The target is a RadC-like JAB domain-containing protein from Sphingobium.

Target sequence: MQVPDPHPMLAVLDAAWRPQRMVPLDAGWQGALMRLMMDEESWVAIIQRRASTLSPAPRAADLMLTRSLFRSLHPLGIGLADHVIEAGHDRFSFRTAGLL

Starting nanobody binder, numbered sequentially: QVQLVESGGGLVQAGGSLRLSCAASGFISSDSEMRWYRQAPGKEREWVAAIELGTSETYYADSVKGRFTISRDNAKNTVYLQMNSLKPEDTAVYYCNVDPDGGDDDRGAYWGQGTQVTVSA

Predicted starting complex, target first:
């Protein structure tokens, strides 16, 4: 079944990059993220899910999302640890591919 | 209508190489992505590699990165999978897949019938 993910999610990570919480990447994401993160070394990952019938490979819009979010996070002191696209059991990691 | 025909499978010893071909007929948008998948007996089908036709950008599953190369013949609507350093774990039926309209929300519209790759120890 193909169900487009209405929004990518941000996984809020600890200093060891272990997932703690999820924040939807919607219009209010910055405020929601700021309320959850108060400390020094803040990390997030973009988690993007696709229908299991689609490829997890990034397309141009996904590359632009990574770039745009990195720029938005920088002034907040928040690091972008990875961007992961999942399609069913298949996945693609921007960090593993050298795109981050 | 698009038809996909895979070829180049066979029996090879571990450490060997094979080159698979996927010949496509019919219209395929320059925004399209052509992909390889594989399925071993008793396992779910898994994505292996993709090439975006407009940019020639290539992407790989972690399990094959560095060993497999996807490429395209611009003149023929043909995509290749060069498989090097083959392992018994690579044994599977390999399928080519395309969504000819290039939409992010579209399902993969067309599949080939597959070509068997068997890697012996």
């Amino acid at each position: 079944m193909q169900v487009p993910d209405p929004h990518p999610m941000l996984a809020v990570l600890d200093a060891a990059w272990r997932p703690q919480r999820m924040v939807p990447l919607d219009a209010g994401w910055q405020g929601a993220l700021m309320r959850l993160m108060m400390d020094e070394e803040s990390w997030v990952a973009i988690i993007q899910r696709r229908a299991s019938t689609l490829s997890p490979a990034p397309r141009a819009a996904d590359l632009m999302l990574t770039r745009s979010l990195f720029r938005s996070l920088h002034p907040l002191g928040i690091g972008l640890a990875d961007h992961v696209i999942e399609a069913g059991h298949d996945r693609f990691s921007f960090r593993t591919a050298g795109l981050l | 209508q698009v038809q996909l025909v895979e070829s180049g499978g066979g029996l090879v010893q571990a450490g060997g190489s094979l080159r698979l071909s996927c010949a496509a007929s019919g219209f395929i948008s320059s925004d399209s992505e052509m992909r390889w998948y594989r399925q071993a007996p008793g396992k779910e089908r898994e994505w292996v590699a993709a090439i975006e036709l407009g940019t020639s950008e290539t992407y790989y599953a972690d399990s094959v990165k560095g060993r497999f190369t996807i490429s395209r013949d611009n003149a023929k609507n043909t995509v290749y999978l060069q498989m090097n350093s083959l392992k018994p774990e690579d044994t599977a039926v390999y399928y080519c897949n395309v969504d000819p309209d290039g939409g992010d929300d579209d399902r993969g519209a067309y599949w080939g019938q597959g070509t068997q790759v068997t890697v012996s120890a």

All structures and effects on binding described here are computed predictions, not measurements.

## Round 1: Asp31→Ser

Asp31→Ser, in the binder's CDR1 loop, ranks about level with the starting design, which remains the reference, the best design so far. Asp31 makes a backbone hydrogen bond to target Arg59, whereas serine only grazes that residue. The aspartate therefore seems to contribute little.

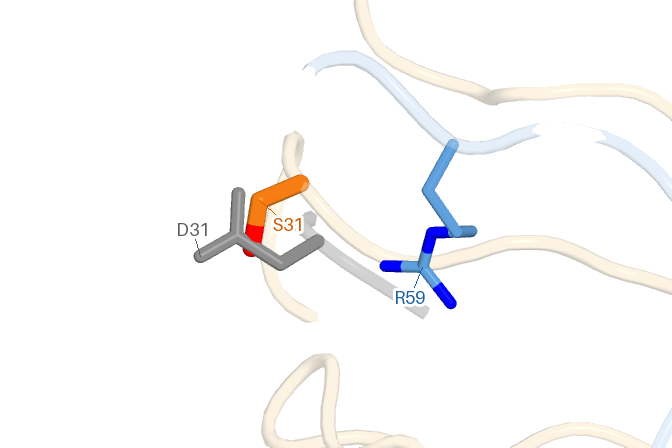
Asp31→Ser beside target Arg59, with the old side chain in gray, the new one in orange and the target in blue. Here and below, any dashes link polar atoms that lie close in one sampled model; the description keeps to bonds found in a majority of the models.

## Round 2: Glu33→Trp

Predicted affinity decreases with Glu33→Trp in CDR1. The glutamate hydrogen-bonds to target Ser55, and the tryptophan variant cannot be placed reliably on the target. A bulky, mostly nonpolar ring is probably a poor substitute for a carboxylate beside that hydroxyl group.

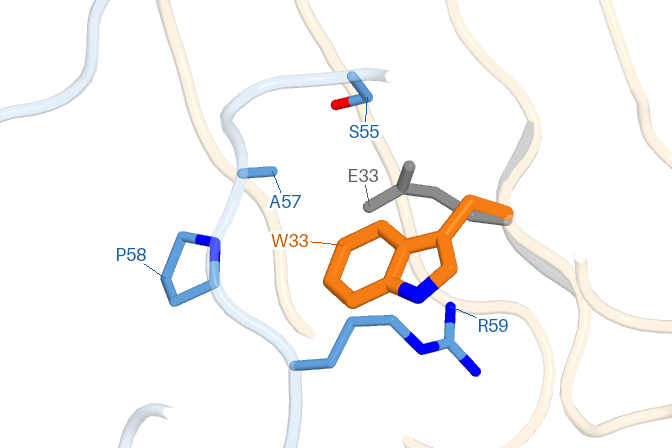
Glu33→Trp laid onto the reference pose, with target Ser55, Ala57, Pro58 and Arg59.

## Round 3: Tyr59→Leu

Tyr59→Leu, in CDR2, ranks worse. The tyrosine rests against target Ala57, Pro58 and Phe92, but with leucine the binding arrangement becomes uncertain. Leucine is hydrophobic too, so this patch may need the breadth and flatness of an aromatic ring.

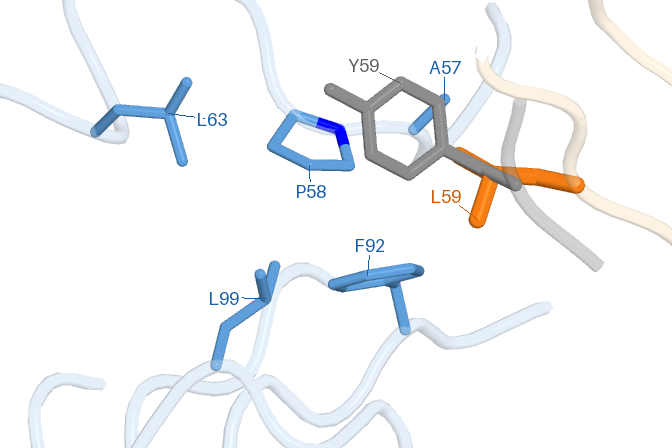
Tyr59→Leu among target Ala57, Pro58, Leu63, Phe92 and Leu99.

## Round 4: Gly108→Leu

The CDR3 change Gly108→Leu is expected to give a weaker binder. Gly108 has no consistent target contact, and the variant has no dependable placement, so contacts do not explain the loss. The loop may need glycine's small size or backbone freedom.

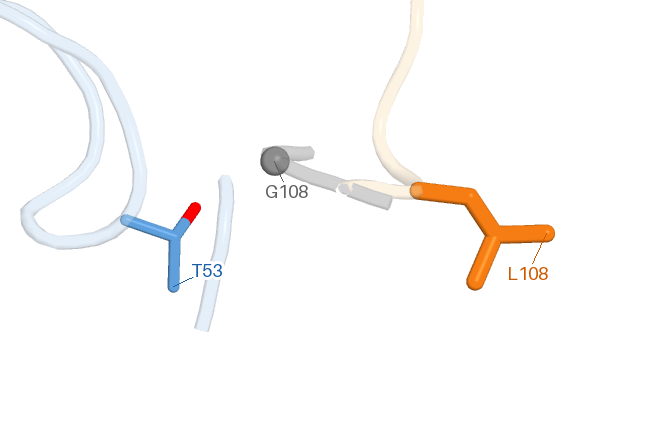
Gly108→Leu laid onto the reference pose, near target Thr53.

## Round 5: Arg35→Met

With Arg35→Met in CDR1, the design ranks worse. Arginine lies against target Ser55, while no clear binding mode emerges for methionine. Since methionine keeps a long, flexible chain, the missing ingredient may be arginine's charged, polar tip.

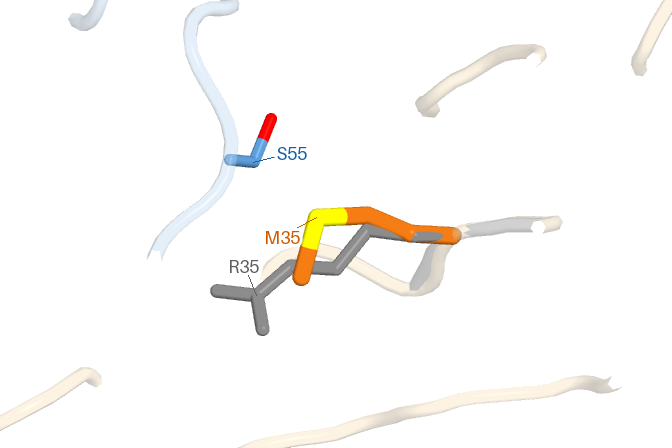
Arg35→Met laid onto the reference pose, beside target Ser55.

## Round 6: Glu33→Asp

Glu33→Asp decreases predicted affinity. The reference hydrogen-bonds to target Ser55 from this position, but the variant's geometry is too uncertain to read. Aspartate has the same charge on a chain one carbon shorter, which suggests that reach matters.

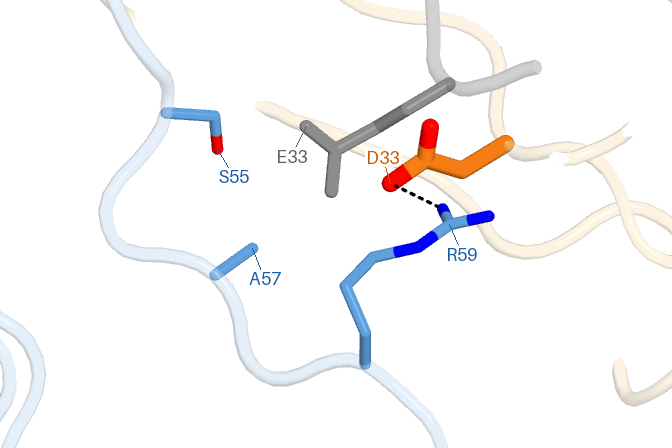
Glu33→Asp with target Ser55, Ala57 and Arg59.

## Round 7: Gly103→Ser

Gly103→Ser, in CDR3, ranks better and becomes the reference. Neither residue keeps a steady hold on the target, so the contacts offer no explanation. Serine restricts the backbone more than glycine does and might favor a useful loop shape.

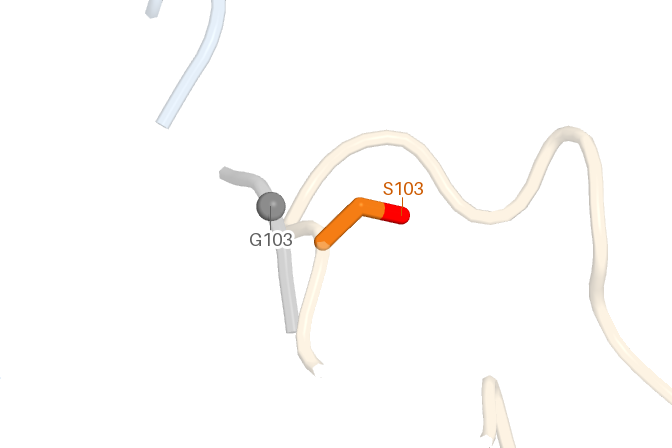
Gly103→Ser, with no target residue near enough to draw.

## Round 8: Asp105→Leu

Asp105→Leu, also in CDR3, ranks worse than the new reference. Both side chains merely brush target Leu54, leaving the cause unclear. Possibly the leucine adds greasy surface without finding anywhere to bury it.

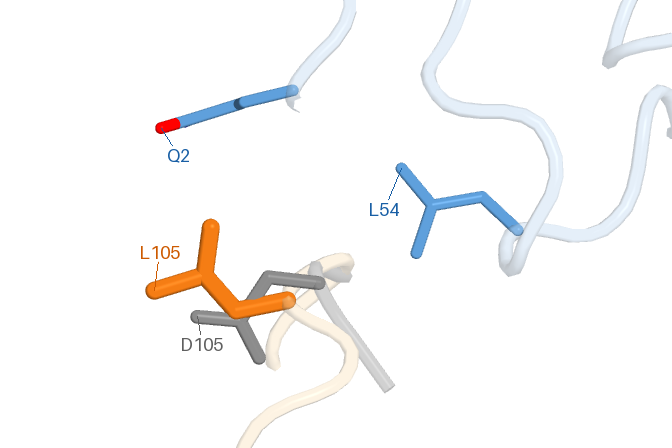
Asp105→Leu near target Gln2 and Leu54.

## Round 9: Asp105→Ser

Predicted affinity is essentially unchanged by Asp105→Ser, and the reference keeps its aspartate. A glancing contact with target Leu54 gives way to an equally faint one with target Val3. Together with the leucine result, this suggests that being small and polar matters more here than being charged.

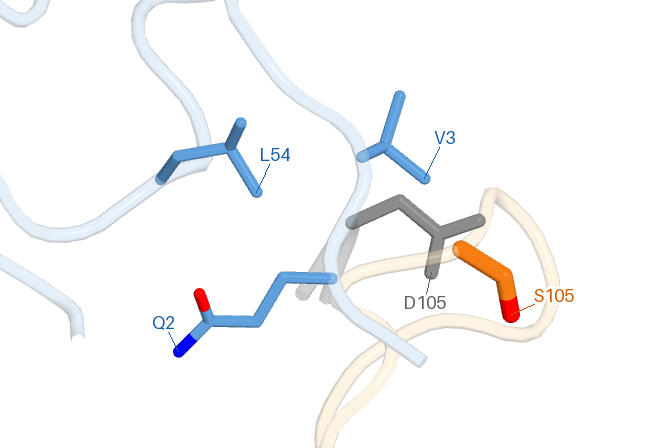
Asp105→Ser near target Gln2, Val3 and Leu54.

## Round 10: Gly102→Ser

The CDR3 variant Gly102→Ser is expected to be a much weaker binder. Glycine only skims target Arg59, and the variant settles into no trustworthy pose. So slight a contact hardly accounts for the drop; the loop may instead need a conformation that glycine adopts most easily.

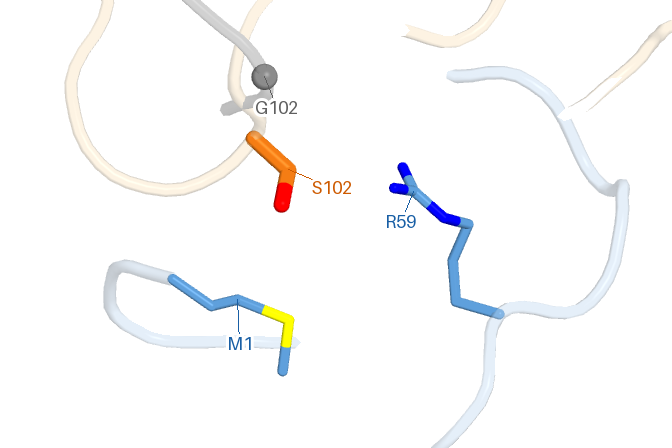
Gly102→Ser laid onto the reference pose, with target Met1 and Arg59.

## Round 11: Gly102→Asp

Gly102→Asp ranks far worse. Aspartate turns the faint contact with target Arg59 into a salt bridge, and binder Trp47 gains packing against target Ser55, but binder Asp104 now sits near the like-charged target Asp5.

That repulsion may contribute, although the loss of glycine is the simpler inference, because neutral serine also fares badly. An attractive new contact does not guarantee a better design.

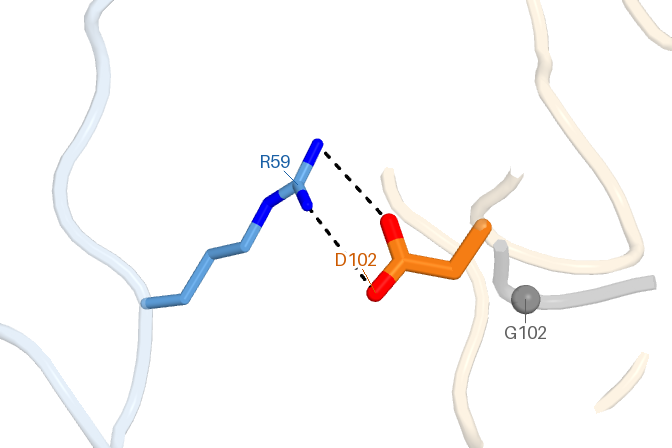
Gly102→Asp beside target Arg59, with the old binder laid onto the new pose.

## Round 12: Tyr59→Lys

With Tyr59→Lys, predicted affinity decreases sharply. The ring that covers target Ala57, Pro58 and Phe92 is gone, and no convincing complex emerges. A flexible, charged side chain is probably ill suited to this nonpolar patch.

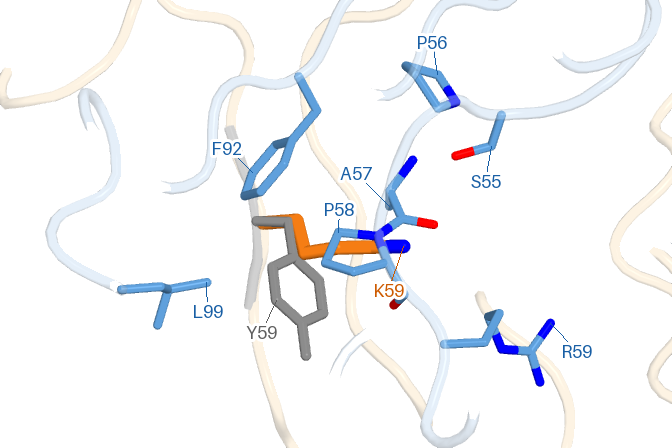
Tyr59→Lys laid onto the reference pose, with target residues including Ala57, Pro58, Arg59 and Phe92.

## Round 13: Tyr59→Leu

Tyr59→Leu, now made in the reference carrying Ser103, ranks far worse. Once again, tyrosine's packing against target Ala57, Pro58 and Phe92 gives way to an unresolved pose. Leucine and lysine both lack the aromatic ring, which points to that ring as the useful feature.

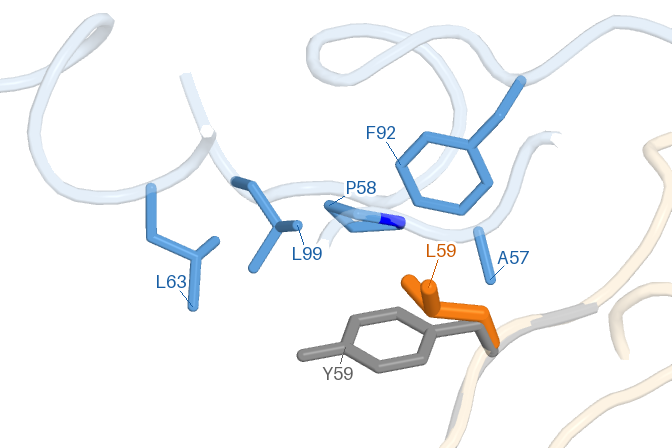
Tyr59→Leu laid onto the reference pose, with target Ala57, Pro58, Leu63, Phe92 and Leu99.

## Round 14: Asp106→Glu

Asp106→Glu, in CDR3, increases predicted affinity and joins Ser103 in the reference. Aspartate packs against target Thr53; glutamate keeps that contact, adds a hydrogen bond to the same residue and reaches target Ala51. Elsewhere, binder Glu33 gains packing against target Arg59. The extra carbon plausibly brings the carboxylate within hydrogen-bonding range while leaving the charge unchanged.

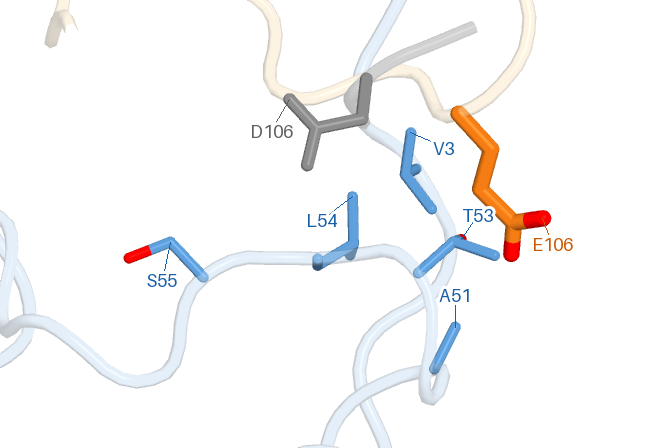
Asp106→Glu with target Val3, Ala51, Thr53, Leu54 and Ser55.

## Round 15: Arg35→Gln

Arg35→Gln is expected to make a much weaker binder. Arginine leans on target Ser55 but also lies near target Arg59, so removing its positive charge could in principle ease repulsion. Yet the glutamine variant has no well-defined pose. As with methionine, whatever arginine's length or charge supplies appears to outweigh that cost.

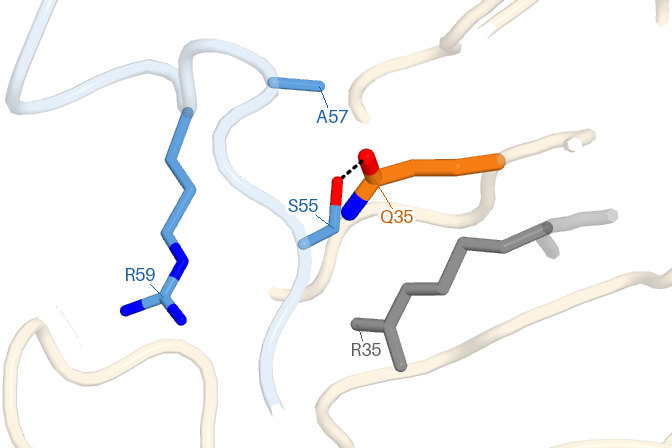
Arg35→Gln with target Ser55, Ala57 and Arg59.

## Round 16: Glu33→Asp

Repeated in the current reference, Glu33→Asp ranks far worse. Glutamate hydrogen-bonds to target Ser55 and meets target Arg59 through both packing and a salt bridge. Aspartate scarcely reaches either residue or target Ala57, and binder Tyr37 loses its hydrogen bond to the backbone of target Ser55. Shortening one side chain seems to loosen the surrounding polar network.

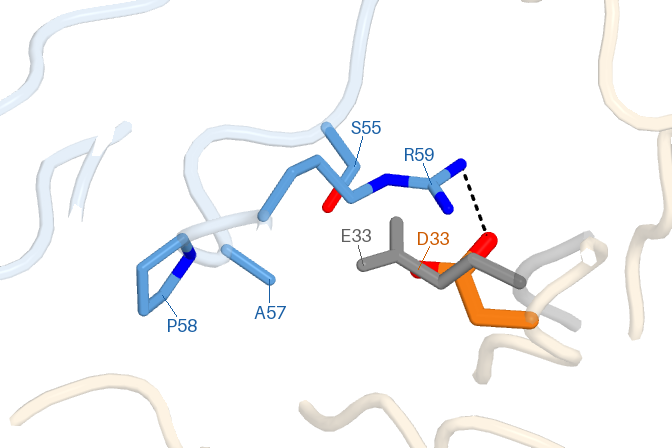
Glu33→Asp with target Ser55, Ala57, Pro58 and Arg59.

## Round 17: Ala109→Leu

Ala109→Leu, in CDR3, is expected to give a stronger binder and is carried into the reference. Alanine makes no lasting target contact, whereas leucine settles against target Thr53. Threonine carries a methyl group as well as a hydroxyl, so it can plausibly accept nonpolar packing while hydrogen-bonding to binder Glu106.

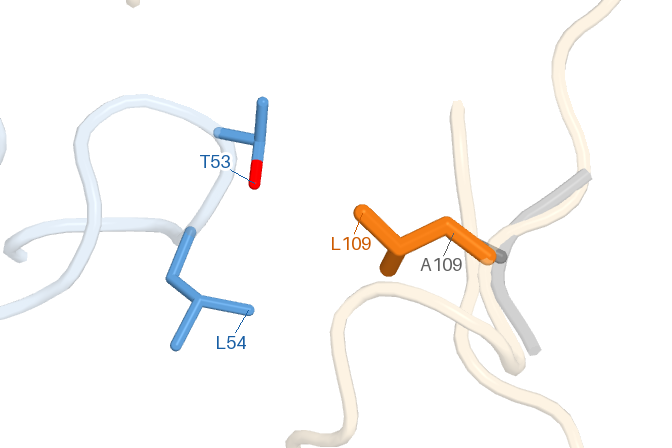
Ala109→Leu beside target Thr53 and Leu54.

## Round 18: Ser56→Gly

Ser56→Gly, in CDR2, ranks about the same, and the reference retains serine. Neither residue consistently touches the target, which fits the neutral outcome.

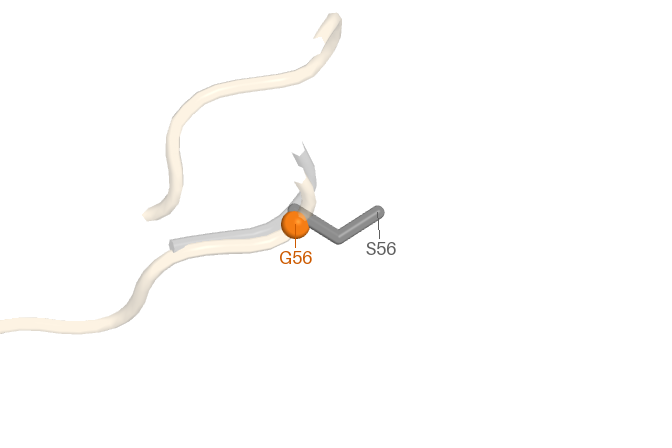
Ser56→Gly, with no target residue near enough to draw.

## The final design

The best design carries Gly103→Ser/Asp106→Glu/Ala109→Leu, all in CDR3. It ranks far better than the start, and its interface is predicted with moderate confidence.

Final sequence: QVQLVESGGGLVQAGGSLRLSCAASGFISSDSEMRWYRQAPGKEREWVAAIELGTSETYYADSVKGRFTISRDNAKNTVYLQMNSLKPEDTAVYYCNVDPDGSDDERGLYWGQGTQVTVSA

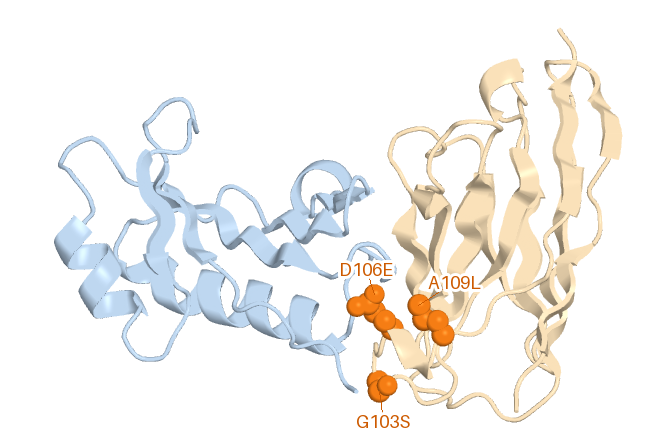
The final complex, with the target in pale blue, the binder in pale orange and the side chains that differ from the start as orange spheres.

## What this target wants

The predictions favor a polar network around target Ser55 and Arg59. Binder Glu33, Arg35 and Tyr37 meet the serine, while binder Glu52 and Asp104 form salt bridges with the arginine. They also favor aromatic cover for target Pro56, Ala57, Pro58 and Phe92, shared between binder Trp47 and Tyr59. Binder Glu44 and Lys65 add hydrogen bonds to target His89 and the backbone of target Thr96, respectively. Of these binder residues, only Glu33, Arg35 and Tyr59 are tested by substitution, and each outranks its replacements.

In CDR3, the predictions favor glutamate's reach at 106 and leucine's nonpolar bulk at 109, both against target Thr53, along with glycine at 102 and serine at 103. Binder positions 31 and 105 tolerate serine, and 56 tolerates glycine.

The changes to avoid, on these predictions, are a shorter or much bulkier residue at binder position 33, a neutral replacement at 35, loss of the ring at 59, a side chain at 102, and leucine at 105 or 108.